The starting design is a 92-residue helical minibinder set against a KTSC domain-containing protein from Enterobacterales. All structures and binding outcomes here are computed predictions, not laboratory measurements.

Target sequence: MQRKRVSSTELFSVGYDAEKSQLEVELLNGSIYLYNGVARMIYEELMASKAKYRYYASYIKNSFPYEKTQ

Starting design: SKALKSLGLSKADRRELRRIMRELAGFRYKQRRYQERVAEAKAAGNEEEIEAAEEALEEFENPEFDRYYRKLRRILRKLSPENSEILLDALA

Predicted starting complex, target first:
Amino acid sequence: MQRKRVSSTELFSVGYDAEKSQLEVELLNGSIYLYNGVARMIYEELMASKAKYRYYASYIKNSFPYEKTQ
Amino acid sequence: SKALKSLGLSKADRRELRRIMRELAGFRYKQRRYQERVAEAKAAGNEEEIEAAEEALEEFENPEFDRYYRKLRRILRKLSPENSEILLDALA
């Protein structure tokens, strides 16, 4: 999955695979999380957010099954 | 703060982090003012004003994101993954 660099002080990059409904998030510390069951609308809201880490922490971090891939 | 001591950072790194946090607070204050200007322009419904306000916000915040990225990542690399996430949550 390709990730895009984002303008954030806490998130480094975000990727989305619509066919698998998977969201990949890289944090500034280098940790990478793969979230499953993430609708495209959630990804679009995250990318449009002016406070991306706050959105991520509020609506994604604790809301979807995930695995840490790095 | 007391949370910073619990992360196991050196005295020098804690001092630098406190400086970064003060700067970030000032950045977020100014960022909020730019965001308010965008919201005001959208409420007024003037497309030219909306575009100008959005451009002004981006011109203000994008260089600051890059600057804080470099400063914060240097400190974060010294922490365990768990402790670095605690710091990220505290900054948000």
């Amino acid at each position: 999955m390709q990730r895009k660099r984002v303008s954030s002080t806490e998130l480094f990059s975000v990727g989305y695979d619509a066919e698998k409904s998977q969201l990949e998030v890289e944090l500034l510390n280098g940790s990478i999380y793969l979230y499953n069951g993430v609708a495209r609308m959630i990804y679009e809201e995250l990318m449009a957010s002016k406070a991306k880490y706050r959105y991520y922490a509020s609506y994604i971090k604790n809301s979807f099954p995930y695995e840490k891939t790095q | 703060s007391k949370a910073l001591k619990s992360l196991g950072l050196s005295k020098a790194d804690r001092r630098e982090l406190r400086r970064i946090m003060r700067e970030l607070a000032g950045f977020r204050y100014k960022q909020r003012r730019y965001q308010e200007r965008v919201a005001e322009a959208k409420a007024a419904g003037n497309e030219e004003e909306i575009e100008a306000a959005e451009e002004a916000l981006e011109e203000f915040e994008n260089p600051e994101f890059d600057r804080y990225y470099r400063k914060l990542r240097r400190i974060l690399r010294k922490l365990s993954p768990e402790n670095s996430e605690i710091l990220l949550d505290a900054l948000a």

The binder meets the target mainly through its third and fourth helices. On helix 3, F65 lies over target loop residues S7, S8 and T9, D66 pairs with target R5, and Y69, L72, R73 and L76 gather around target L28. On helix 4, S84 and L88 meet target N29, E85 hydrogen bonds to target Y33, and D89 reaches target Y53 and K61. The binder's terminal A92 rests against target Y53, and its R28, on helix 2, forms a salt bridge with target E10.

## Trial 1: S84T

The binder receives S84T, on helix 4, and the predicted outcome for binding is a decline. Serine sits against target N29 and hydrogen bonds to it, whereas the threonine variant cannot be placed reliably on the target. Threonine keeps the hydroxyl, so its added methyl may be what fits poorly. The starting design remains the working design.

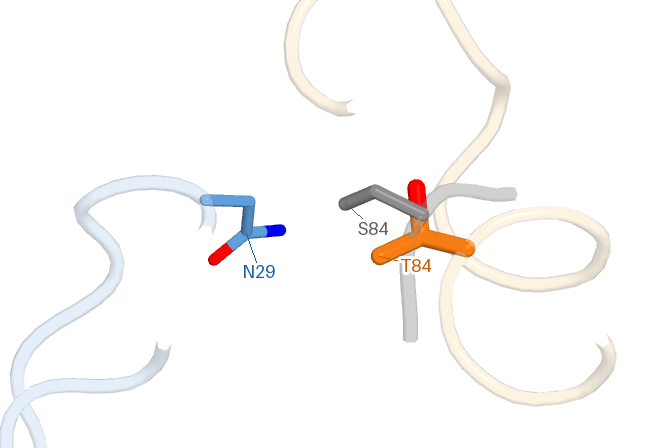
S84T beside target N29, with the old side chain in gray, the new one in orange and the target in blue. In every panel, a dashed line is a polar contact in that particular model; only those that persist from model to model count as bonds in the text.

## Trial 2: F65L

With F65L, on helix 3, the binder is predicted to grip the target better. Phenylalanine spreads across target S7, S8 and T9, while leucine touches only S7. The gain comes with less contact, which suggests that a smaller, more flexible hydrophobic side chain settles more easily against this polar loop. F65L enters the working design.

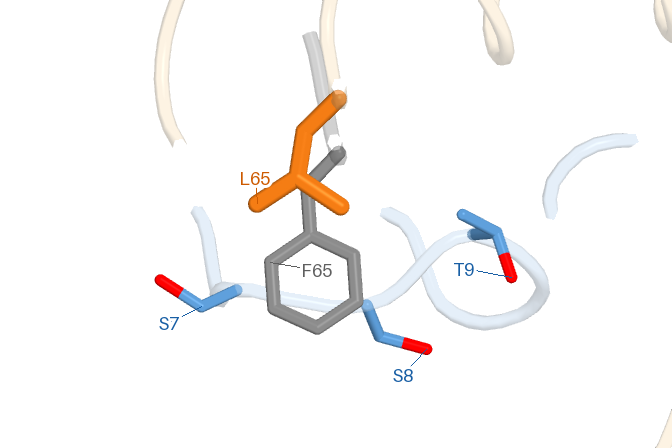
F65L with target S7, S8 and T9.

## Trial 3: S84F

The S84F variant's predicted affinity sinks far below that of the working design. Phenylalanine cannot make serine's hydrogen bond to target N29, and no dependable bound arrangement emerges. The ring is probably too large for this spot, and S84 stays.

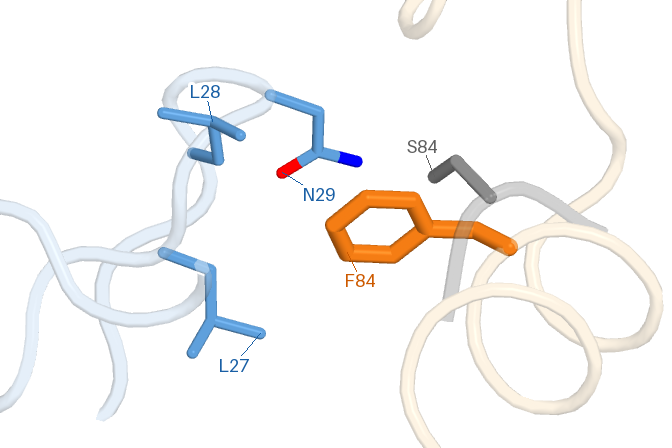
S84F with target L27, L28 and N29.

## Trial 4: L65I

The substitution L65I brings a decline in predicted binding. Leucine leans on target S7, but with isoleucine the binder's placement is uncertain. The two side chains are the same size, so shape is the likely cause: isoleucine branches right next to the backbone, which helices tolerate less well. L65 is retained.

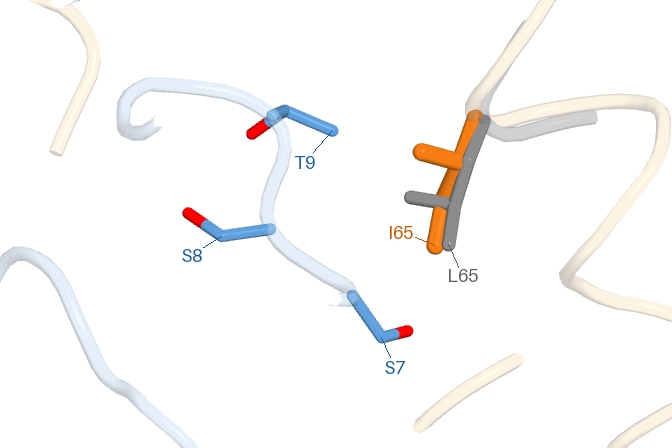
L65I with target S7, S8 and T9.

## Trial 5: A92E

With A92E, at its C-terminus, the binder is expected to hold the target less well. In the working design, alanine nestles against target Y53 and makes a backbone hydrogen bond to target R54. The glutamate variant has no well-defined position on the target. Its extra length and polarity may outweigh any attraction to that arginine, and alanine is kept.

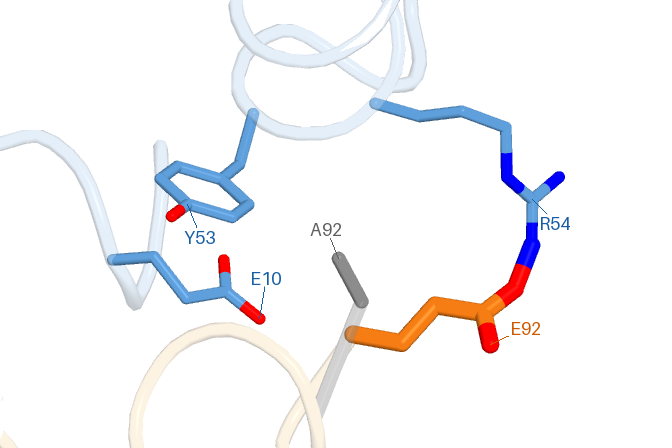
A92E with target E10, Y53 and R54.

## Trial 6: S84I

The S84I variant's computed affinity falls below the working design's. Isoleucine removes the hydroxyl that bonds to target N29, and the modelled complex is too uncertain to show what replaces that contact. Together with threonine and phenylalanine, this points to a site with little room beyond serine, which stays.

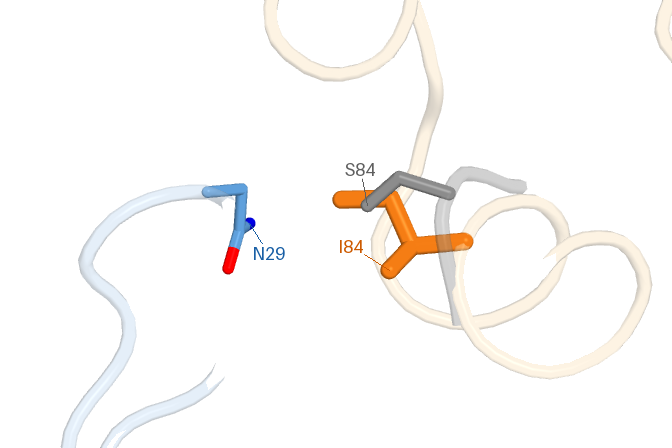
S84I beside target N29.

## Trial 7: E61Y

Helix 3 takes the substitution E61Y, and predicted binding declines. Glutamate only grazes target S7, while tyrosine lies against it and hydrogen bonds to the backbone of target S8. Binder Y69 also gains a bond to that backbone. These added contacts do not explain the decline, and the substitution is dropped.

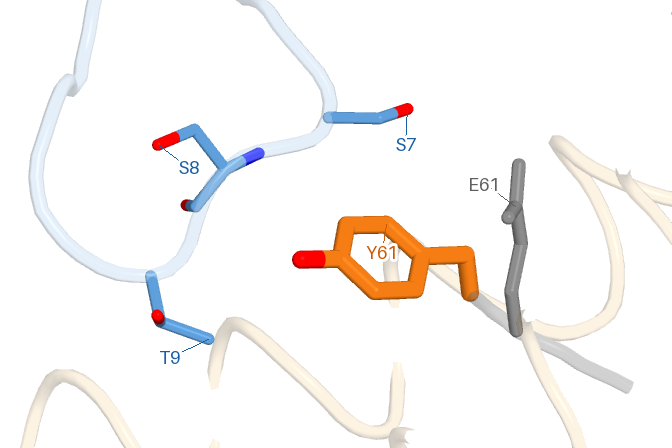
E61Y with target S7, S8 and T9.

## Trial 8: Q35E

With Q35E, on helix 2, the binder's modelled grip weakens. Glutamine just brushes target K50. A glutamate might seem a natural partner for that lysine, yet the variant gives no trustworthy complex in which to look for a salt bridge. The cause is unclear, and Q35 remains.

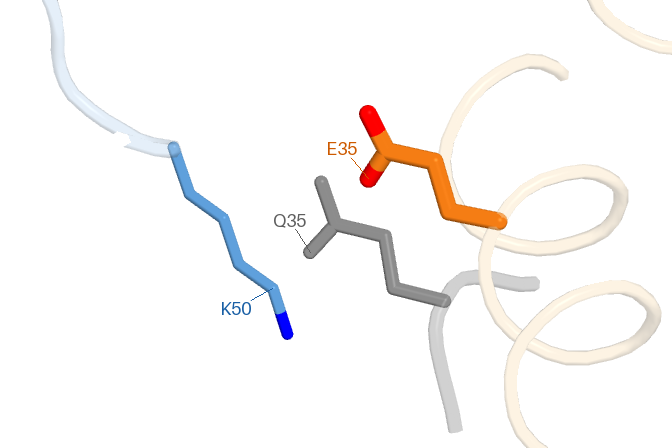
Q35E beside target K50.

## Trial 9: A92R

The A92R variant's affinity is predicted to drop far below the working design's. Alanine fits against target Y53 and R54, whereas arginine leaves the binder without a reliable placement. Repulsion from target R54 may contribute, but glutamate also does worse here, so a long charged side chain of either sign seems unwelcome. A92 stays.

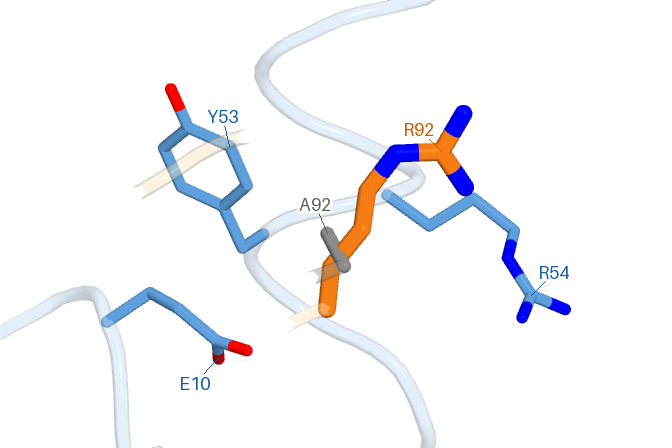
A92R with target E10, Y53 and R54.

## Trial 10: Y68S

Y68S is made on helix 3, and the computed result is a decline in binding. Tyrosine has only glancing contact with target T9, yet with serine the binding arrangement becomes uncertain. The ring may help support the binder's own helices, a role that a small polar residue would fill poorly. The working design keeps Y68.

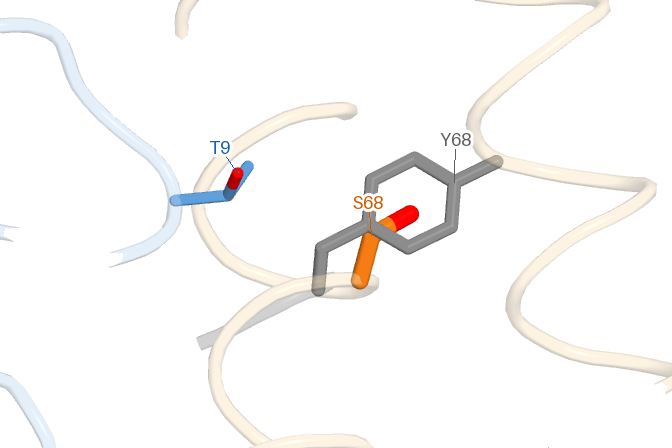
Y68S beside target T9, with the variant overlaid on the earlier design's pose.

## Trial 11: K30Q

With K30Q, on helix 2, the binder is predicted to grip the target worse. Lysine has no lasting contact with the target, and the glutamine variant cannot be positioned with confidence. The contacts offer no explanation, though an effect on the binder's fold or overall charge is possible. K30 is retained.

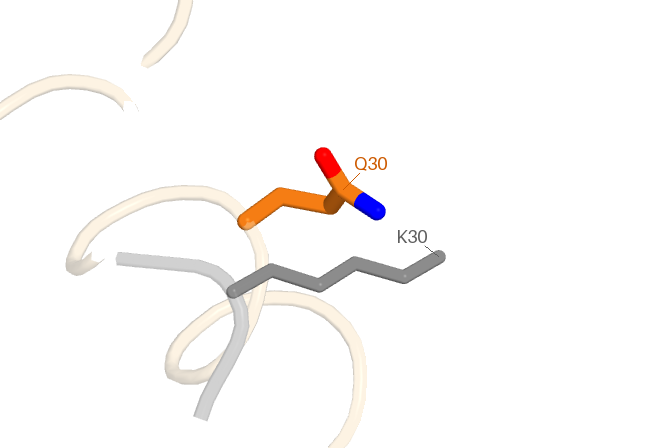
K30Q, with no target residue near enough to be drawn.

## Trial 12: D89E

The D89E variant's predicted affinity rises above the working design's. On helix 4, aspartate touches and hydrogen bonds to target Y53 and forms a salt bridge with target K61. Glutamate keeps only the packing against that tyrosine. Elsewhere, binder Y68 settles against target T9 and bonds to its backbone, binder Y69 gains contact with target R5, and binder L88 loses contact with target L27.

The longer side chain may let the binder shift so that helix 3 sits better on the target's loop. D89E joins F65L in the working design.

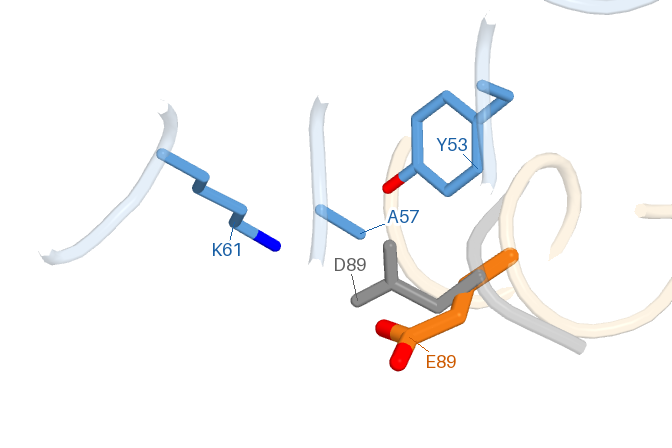
D89E with target Y53, A57 and K61.

## Trial 13: L65T

The binder receives L65T, and the predicted outcome is a large decline. Leucine's contact with target S7 gives way to a complex with no settled arrangement. Threonine branches next to the backbone, as isoleucine does, and is also smaller and more polar, so it may compromise both helix and packing. L65 stays.

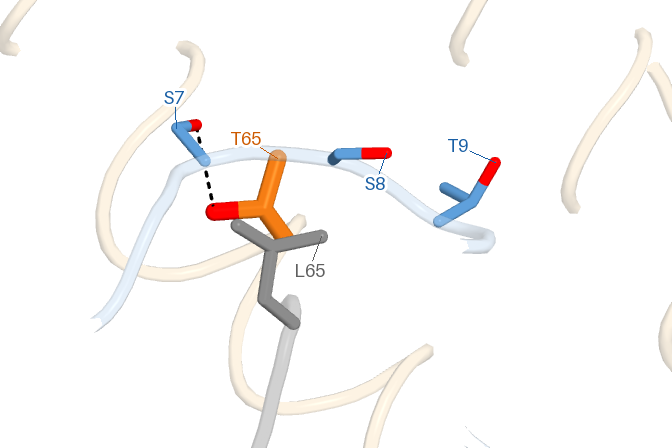
L65T with target S7, S8 and T9.

## Trial 14: R28V

With R28V, on helix 2, the binder is expected to hold the target more weakly. Arginine hydrogen bonds to target T9 and pairs with target E10, while the short, uncharged valine makes no consistent contact. Binder E61 also loses its hydrogen bond to target S7. A new salt bridge between binder R73 and target E26 apparently does not compensate, and R28 is kept.

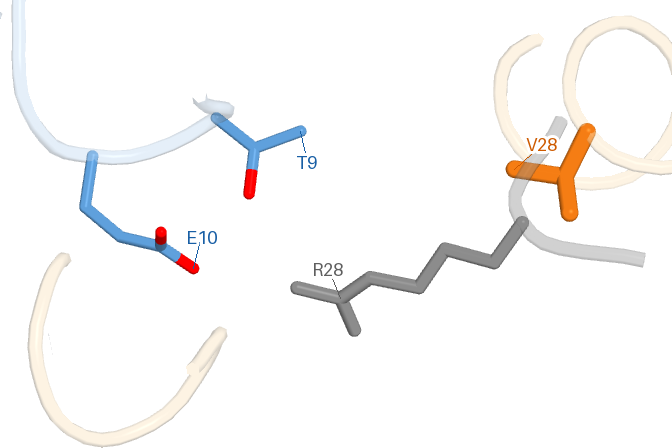
R28V with target T9 and E10.

## Trial 15: Y69H

The Y69H variant's predicted affinity climbs far above the working design's. On helix 3, tyrosine touches target R5, F12 and L28 and hydrogen bonds to the backbone of target V6 and S8. Histidine keeps the contacts with target S8, F12 and L28, gives up R5 and V6, and adds T9. Binder L65 now also reaches target T9, while binder Y68 lets go of it.

The smaller ring probably fits more snugly between the target's loop and its hydrophobic residues while still supplying a hydrogen bond. Y69H is carried into the working design.

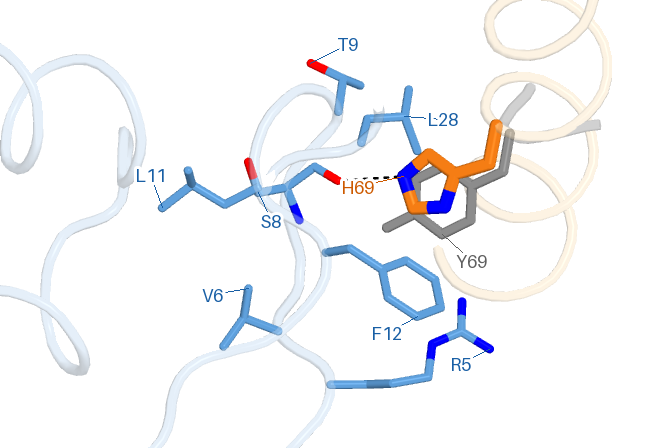
Y69H with target residues including R5, V6, S8, T9, F12 and L28.

## Trial 16: Q35W

Q35W is made on helix 2, and predicted binding is essentially unchanged. Glutamine by now rests against target K50, and tryptophan does the same. The large ring finds no further partner, which suggests an open edge of the interface with room to spare. The working design keeps Q35.

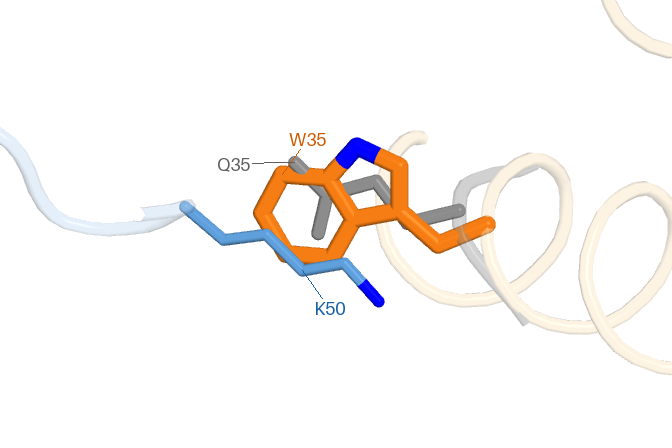
Q35W beside target K50.

## Trial 17: R73L

With R73L, on helix 3, the binder's predicted grip loosens. Arginine lies along target F12 and L28 and hydrogen bonds to the backbone of the latter. Leucine retains only the packing against target L28, and binder H69 loses touch with target F12. This site appears to benefit from both arginine's long hydrocarbon stem and its polar tip, and R73 stays.

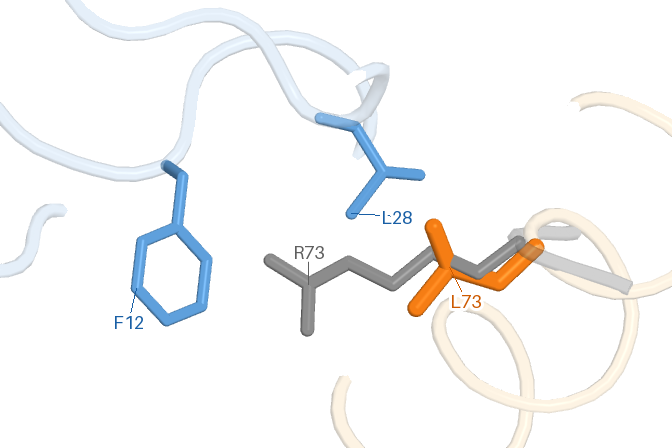
R73L with target F12 and L28.

## The final design and what the target favors

The best design carries F65L, D89E and Y69H, and is predicted to bind far better than the start. Its interface is modelled with confidence, and here binder E89 does form a salt bridge with target K61.

Final design: SKALKSLGLSKADRRELRRIMRELAGFRYKQRRYQERVAEAKAAGNEEEIEAAEEALEEFENPELDRYHRKLRRILRKLSPENSEILLEALA

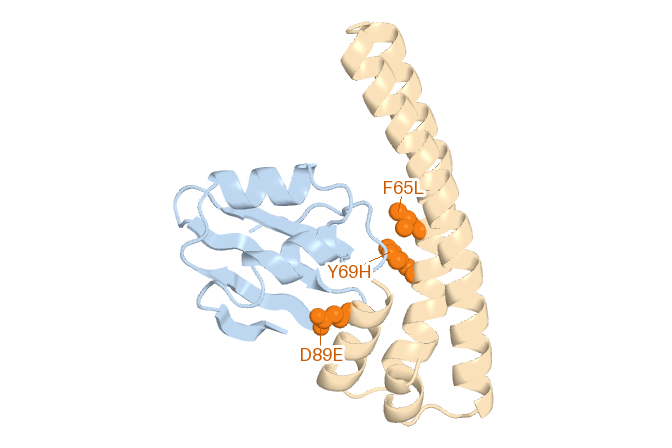
The final complex, with the target in pale blue, the binder in pale orange and the side chains changed by F65L, Y69H and D89E as orange spheres.

The predictions favor a binder that covers the target's loop from R5 to E10, its hydrophobic F12 and L28, and its N29 and Y53. On helix 3, they prefer leucine at 65 to an aromatic ring or a side chain branched next to the backbone, and a compact, hydrogen-bonding histidine at 69. They favor arginine over shorter hydrophobic residues at binder positions 28 and 73, where it reaches target E10 and the backbone of target L28, respectively. Toward the binder's C-terminus, they favor a small serine at 84, glutamate over aspartate at 89, and alanine at 92.

Binder L72, L76 and L88 supply hydrophobic cover around target L28, and binder D66 and E85 add polar contacts, though no trial tests these positions. The predictions argue against extra bulk at binder position 84, long charged residues at 92, tyrosine at 61 and glutamate at 35. They also favor keeping binder K30 and Y68, even though neither holds the target directly in the final complex.